Student: The target is a ParB/Sulfiredoxin domain-containing protein: MSITSAAVDLITLINGLKVPVGSLGMTRQSMPQIDDDKLDRFIDELAERQIDMSEETVNVSELRLMQAEINKHKIWALMRVLRSKKGLRPIIITRDDYVLDGSHRMVAKLNKGPRTKIKVIRINMNALALVRMINSDRHSFGVRYRSYSGKELDGEG

The starting design is an 85-residue minibinder: MIIEVFGLEIDLEFNEKGEVKKVTVKSKDYTEEELKDIKDGDMSKNEQKAVASVIAIYLVMKEMGKSEEEIRKTEDKVVKLLLGD

Modelled complex:
């Protein structure tokens, strides 16, 4: 069976997706990666450093991207996944409204409507300061980075 | 029927009515560029499998001439299977 016609139709759907204007311009390689099995460690390290976190409901259109790159195919598919599934990994944002973790979910929610409300975990620290702190002690936070050549960069895990 | 999405091999098995009865997802050997796209820090491994499966279901069922409602029902069933209730 040929899937060429369906692939063209999908490209048309994907080209209609909205992506937020403006970002901190961080590449995927420069974004801290929190693996599923490291999420609790990451949160515990923030708490150990007495950095306040709060669960909040925010208007998705208020959020900004740290990462410059977004995969529209993943956005489209994620919108359909989120239709039928709750309890996915929380979106984590900074004090100044940047998305640290959950960029694709944020954009997926934005495309459901600009007034969409979402629950987030807000870290009470500005994005650039937070990234610098994580980078200064990657092992304690358990984060990884993607390599420029495509290899995963090790974080202490 | 087997298709590759985001470096994952998605095997969709259909019954005689053209409904999906089984979905099998496995990784395969990848280039370094493909590996970059498999794992995204904001999605778990099972979430990435669900995302890839939704793409695969759309592509295959759309070519089969299935309606959007049939495609949506299949997606929901597979997402529930892969991610739980």
């Amino acid at each position: 069976m040929s899937i060429t016609s369906a692939a063209v139709d999908l490209i048309t759907l994907i080209n209609g997706l909205k992506v937020p204007v403006g970002s901190l311009g961080m590449t995927r390689q420069s974004m801290p990666q929190i693996d599923d099995d490291k999420l609790d460690r990451f949160i515990d390290e923030l708490a150990e450093r007495q950095i306040d976190m709060s669960e909040e409901t925010v208007n998705v259109s208020e959020l900004r991207l740290m990462q410059a790159e977004i995969n529209k195919h993943k956005i489209w598919a994620l919108m359909r996944v989120l239709r039928s599934k709750k309890g996915l990994r929380p979106i984590i944002i900074t004090r100044d409204d940047y998305v640290l973790d959950g960029s694709h979910r944020m954009v997926a929610k934005l495309n459901k409507g600009p007034r969409t409300k979402i629950k987030v975990i807000r870290i009470n620290m500005n994005a650039l300061a937070l990234v610098r702190m994580i980078n200064s002690d990657r092992h304690s936070f358990g984060v990884r980075y993607r390599s420029y050549s495509g290899k995963e960069l090790d974080g202490e895990g | 029927m087997i298709i590759e999405v985001f470096g994952l091999e998605i095997d969709l098995e259909f019954n005689e009515k053209g409904e999906v009865k089984k979905v099998t997802v496995k990784s395969k050997d990848y280039t370094e560029e493909e590996l970059k796209d498999i794992k995204d820090g904001d999605m778990s491994k099972n979430e990435q499998k669900a995302v890839a499966s939704v793409i695969a279901i759309y592509l295959v069922m759309k070519e089969m001439g299935k309606s959007e409602e049939e495609i949506r029902k299949t997606e929901d069933k597979v997402v529930k299977l892969l991610l739980g209730d």

How does it sit?

Tutor: Every structure and outcome here comes from computation rather than measurement. The binder's second helix lays V51, V54, I55, Y58 and L59 across a largely nonpolar target surface that includes L10, W76 and A77. Its loop residue D42 hydrogen-bonds around target H104, and its third helix forms salt bridges with target R80 and R83.

Student: Binder V54 rests against target A77 and R80. What would you expect V to L at position 54 to do to binding?

Tutor: Probably weaken it. Leucine reaches target W76, A77 and V81, but the pose shifts and binder D40 loses its salt bridge to target K74. The longer branched side chain may fit only by displacing the binder.

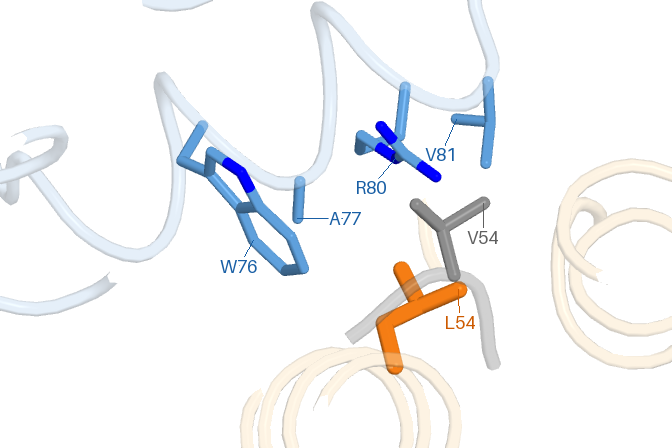
V to L at position 54 near target W76, A77, R80 and V81, with the old side chain gray, the new one orange and target residues blue. These views use one predicted model apiece and draw its polar contacts as dashes; the text goes by what most predictions agree on, which may be fewer bonds.

Student: Take I to Y at position 3, E to A at 32, V to I at 54 and E to K at 75. Binder I3 touches target I3, E32 grazes S149, V54 meets A77 and R80, and E75 pairs with R80 and R83. Does this variant outperform the start?

Tutor: No, it is predicted to do far worse, with no reliable pose. Lysine facing two arginines is a plausible culprit, but four simultaneous mutations prevent assigning blame.

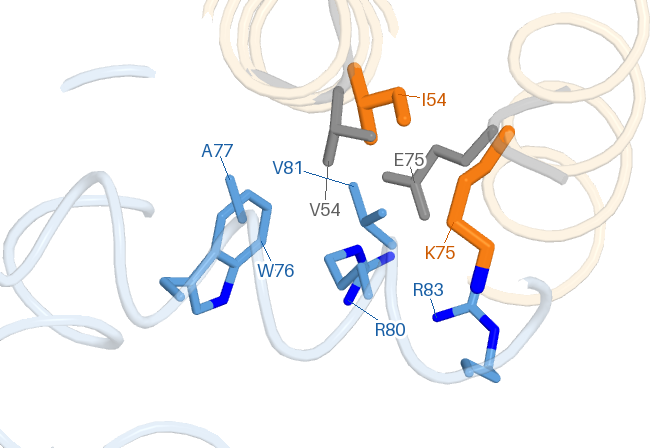
V to I at 54 and E to K at 75, overlaid on the earlier pose near target W76, A77, R80, V81 and R83.

Student: Binder E47 lies against target L88. Which way would E to R at position 47 move binding?

Tutor: Sharply downward, the prediction says, and the binder's placement becomes uncertain. Target R89 and R105 are nearby, so the added positive charge is probably repelled.

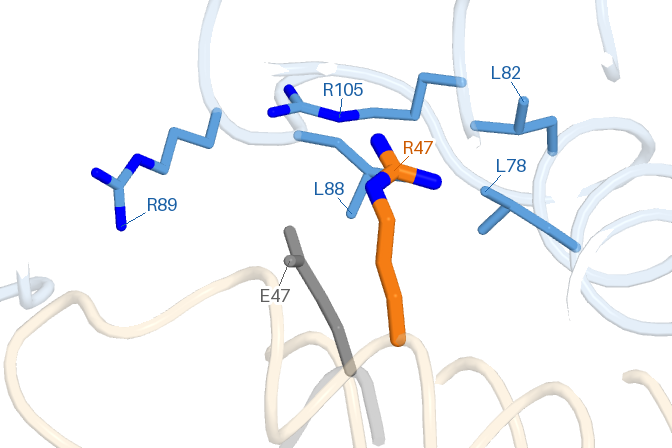
E to R at 47, overlaid on the earlier pose near target L88, R89 and R105.

Student: What should V to M at position 54, beside target A77 and R80, do to binding?

Tutor: Probably nothing. Methionine keeps both contacts and adds target V81. Being unbranched and flexible, it may adapt where leucine cannot. We keep valine.

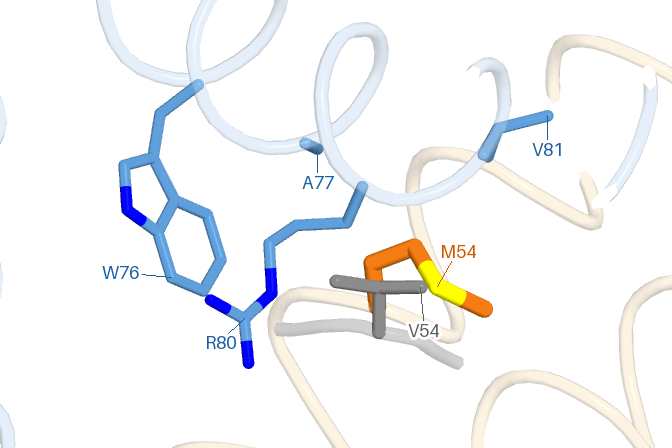
V to M at 54 near target W76, A77, R80 and V81.

Student: Consider K to F at position 39, G to E at 41, L to A at 59 and E to K at 75. Binder K39 pairs with target D35, G41's backbone bonds to Q33, L59 covers I3, A6, A7 and L10, and E75 pairs with R80 and R83. Does this beat the start?

Tutor: No, it falls far short in the prediction, with no dependable pose. Lost salt bridges, reduced nonpolar packing or crowding where glycine sat could each contribute.

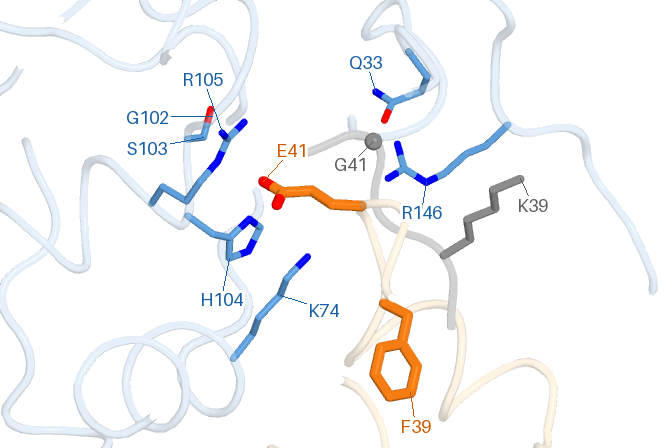
G to E at 41 and K to F at 39 near target Q33, K74, H104 and R146.

Student: Now F to Y at position 6, K to F at 39 and Y to R at 58. Binder F6 touches target K74, K39 pairs with D35, and Y58 lies on L10, L13 and W76. Which way does binding go?

Tutor: Steeply downward, as computed, and no convincing pose emerges. Arginine seems ill suited to that nonpolar patch, though its effect isn't isolated.

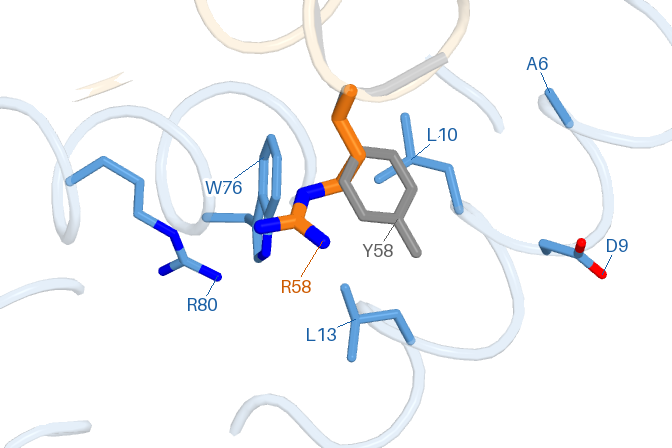
Y to R at 58 near target L10, L13, W76 and R80.

Student: What would you expect from F to G at position 6, where the binder's ring leans on target K74?

Tutor: Much weaker predicted binding. Glycine makes no lasting contact with the target. The ring probably covers the nonpolar stem of that lysine, and glycine may also loosen the loop.

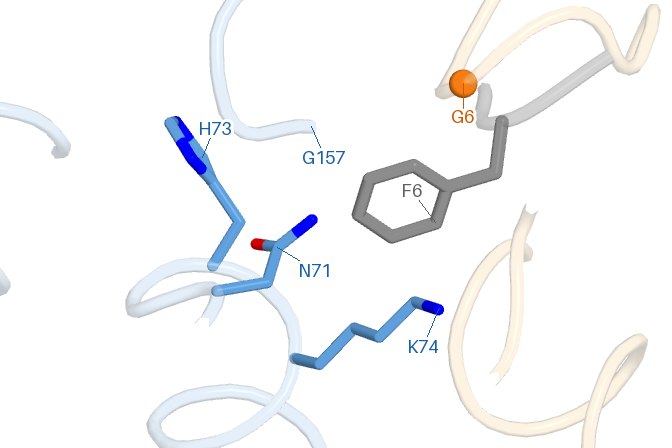
F to G at 6 near target N71, H73 and K74.

Student: Binder K39 pairs with target D35, and its backbone bonds to R146. Does K to E at position 39 outperform the start?

Tutor: No, predicted performance is on par, so lysine stays. The salt bridge goes while the backbone bond survives, suggesting that this charge pair contributes little.

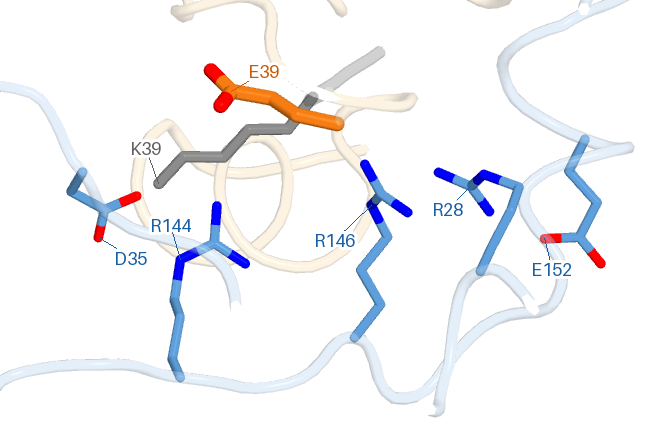
K to E at 39 near target R28, D35, R144 and R146.

Student: Binder S44 only brushes target D36. Where does S to H at position 44 take binding?

Tutor: It stays put in the prediction. Histidine hydrogen-bonds to target D36 and R89, but such bonds may merely replace those made with water. The start remains the best design so far.

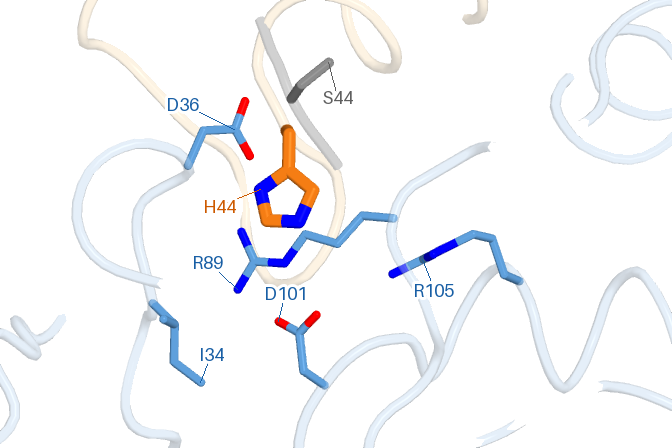
S to H at 44 near target D36, R89 and R105.

Student: Binder E32 grazes target S149. What might E to D at position 32 do?

Tutor: Probably strengthen binding, and this becomes the best design so far. Aspartate itself makes no steady contact, while binder D29 and Y30 now engage target K151. Any benefit seems indirect.

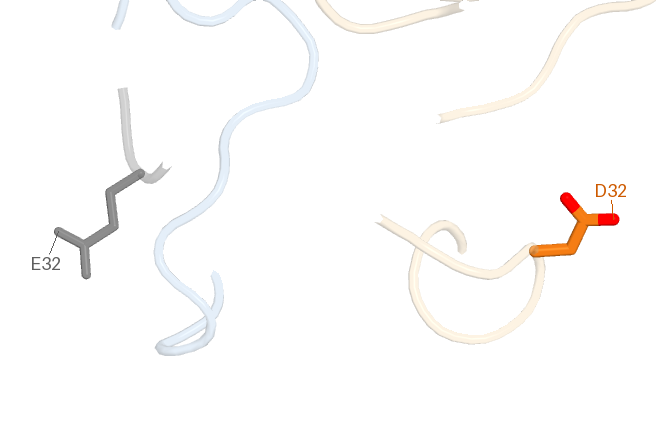
E to D at 32, with the old binder overlaid on the new pose and no target residue close enough to draw.

Student: Take D to R at position 29, M to A at 43, E to M at 68 and E to F at 75. Binder D29 pairs with target K151, M43 touches K74, and E68 and E75 pair with R80. Does this beat the best design so far?

Tutor: No, it is predicted to fare far worse and cannot be placed with confidence. Removing three acids that face positive charges is a likely cause, though trimming methionine could matter too.

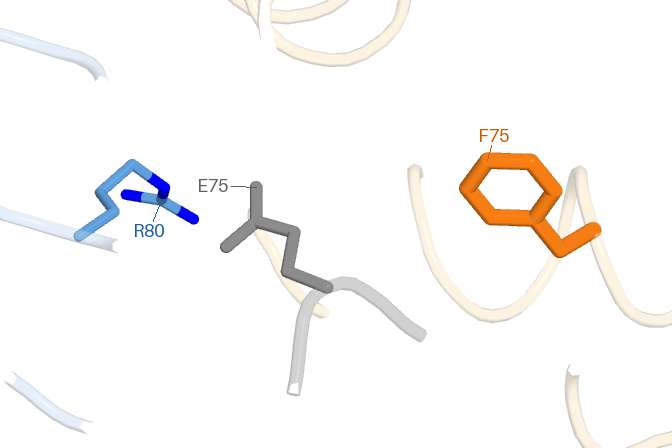
E to F at 75, overlaid on the earlier pose near target R80.

Student: Next come L to F at position 35, S to D at 44, V to E at 54 and D to T at 76. Binder L35 touches target L153, S44 brushes D36, V54 meets A77 and R80, and D76 bonds to S84. Which way does binding move?

Tutor: Far downward, by the model. E54 pairs with target R80, but the pose shifts, the contacts with target K151 vanish, and F35 and T76 have little or no contact. Pressing a charge against nonpolar residues may cost more than the bridge repays, though the mutations can't be separated.

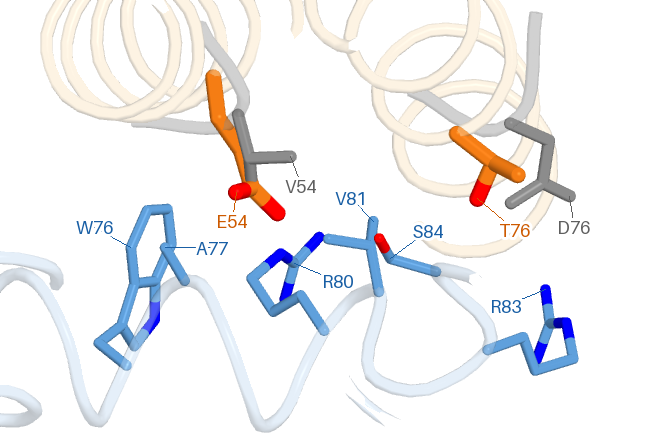
V to E at 54 and D to T at 76 near target W76, R80, V81 and S84.

Student: Consider K to H at position 45, Q to V at 48 and R to D at 72. Binder K45 has no steady partner, Q48 touches target L153, and R72 sits near R80 and R83. What do you expect?

Tutor: Stronger predicted binding, so all three carry forward. H45 and V48 meet target Y148, and D72 forms salt bridges with both arginines. Turning repulsion into attraction is an appealing explanation, but the credit belongs to the set.

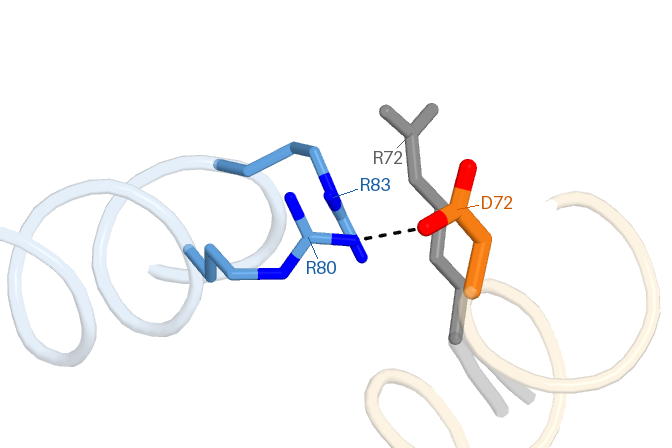
R to D at 72 near target R80 and R83.

Student: Binder K39 now lies against target D35 and pairs with D36, close to R89. Does K to H at position 39 outperform the best design so far?

Tutor: No, it is predicted to underperform. Histidine only skims target R28, K74 and R146, and binder D40 loses its bridge to R28. Since glutamate was tolerated earlier, the ring may be unsettling the loop, with charge mattering less.

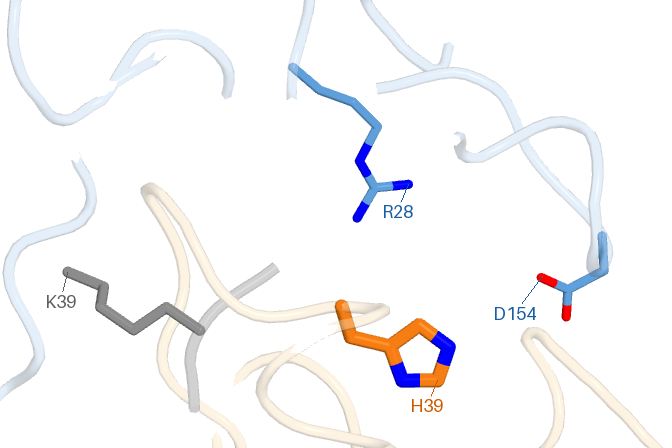
K to H at 39, with the old binder overlaid on the new pose near target R28 and D154.

Student: Now K to R at position 26, D to E at 32, E to D at 47 and D to E at 72. Binder K26 and D32 lack steady partners, E47 pairs with target K85, and D72 with R80 and R83. In what direction does binding move?

Tutor: Upward, in the prediction, making this the best design so far. R26 and E32 have no steady partners either, D47 holds target K85, and E72 keeps only R80. Binder D37 gains a salt bridge to target R144. Every charge is preserved, and the contacts don't clearly explain the gain.

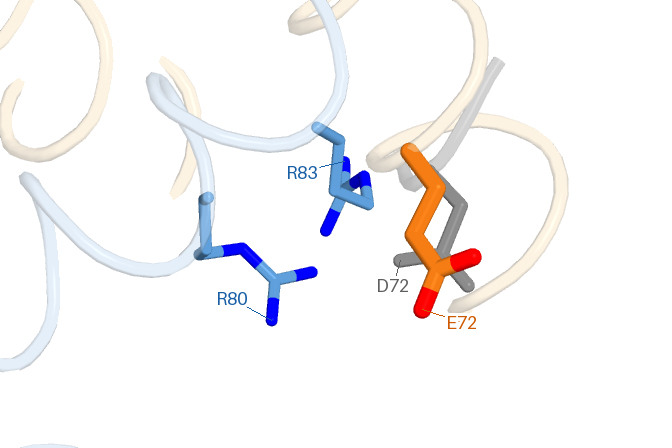
D to E at 72 near target R80 and R83.

Student: Binder I55 nestles among target L10, H73, W76 and A77. What would I to Q at position 55 do to binding?

Tutor: Probably weaken it greatly, and no trustworthy pose remains. A polar amide likely cannot satisfy its hydrogen bonds in this mostly nonpolar pocket.

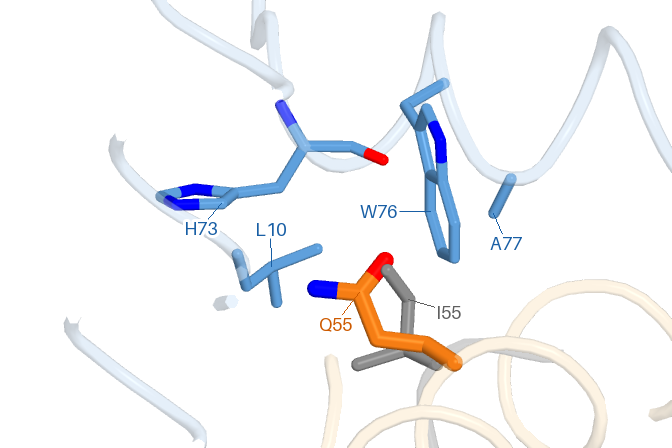
I to Q at 55 near target L10, H73, W76 and A77.

Student: Take D to I at position 40, E to D at 68, E to K at 75 and D to Y at 76. Binder D40 pairs with target R28 and K74, E68 grazes R80, E75 pairs with R80 and R83, and D76 with R83. Does this beat the best design so far?

Tutor: No, it is predicted to be far worse, without a settled pose. Three acids that formed salt bridges disappear together, which probably spoils the charge match.

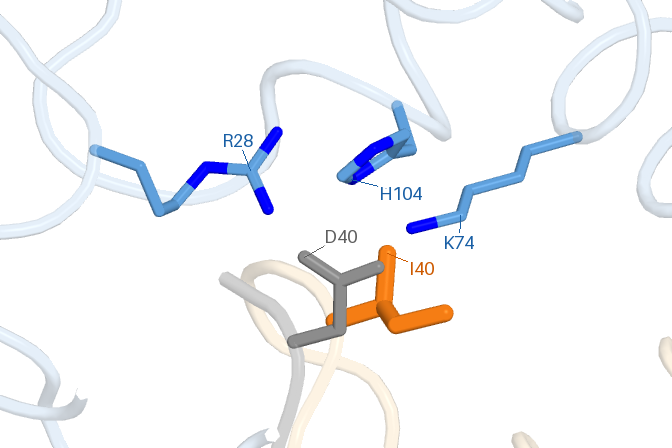
D to I at 40, overlaid on the earlier pose near target R28, K74 and H104.

Student: Which design comes out best overall?

Tutor: This one, with a confidently modelled interface and far better predicted binding than the start: MIIEVFGLEIDLEFNEKGEVKKVTVRSKDYTEEELKDIKDGDMSHNDVKAVASVIAIYLVMKEMGKSEEEIEKTEDKVVKLLLGD

It carries R26, H45, D47, V48 and E72, while position 32 is back to glutamate.

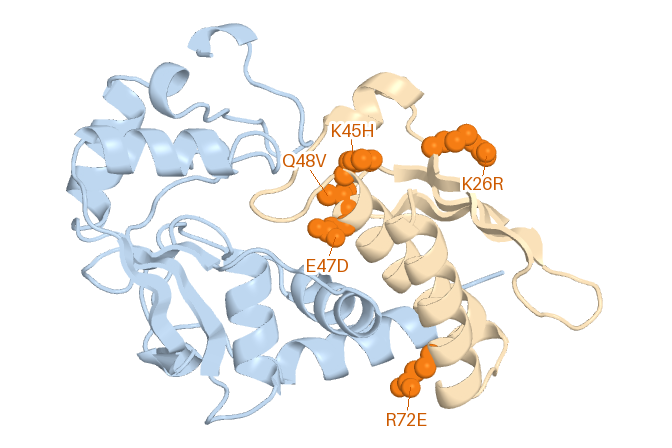
The final complex, with the target pale blue, the binder pale orange and side chains that differ from the start as orange spheres.

Student: So what does this target want from a binder?

Tutor: The predictions favor a nonpolar helix face, with binder V51, V54, I55, Y58 and L59 covering the target surface around L10, W76 and A77, and F6 against target K74. Single mutations support isoleucine at 55, the ring at 6, and valine or methionine over leucine at 54.

Around that face they favor acids: binder D40 for target R28 and K74, D42 for R105, D47 for K85, and E72, E75 and D76 for R80 and R83. Most of that evidence comes from contacts and combined mutations, so each acid's share is uncertain. They argue against a polar side chain at 55, glycine at 6, histidine at 39, arginine at 47 and, more tentatively, positive charges facing target R80 and R83.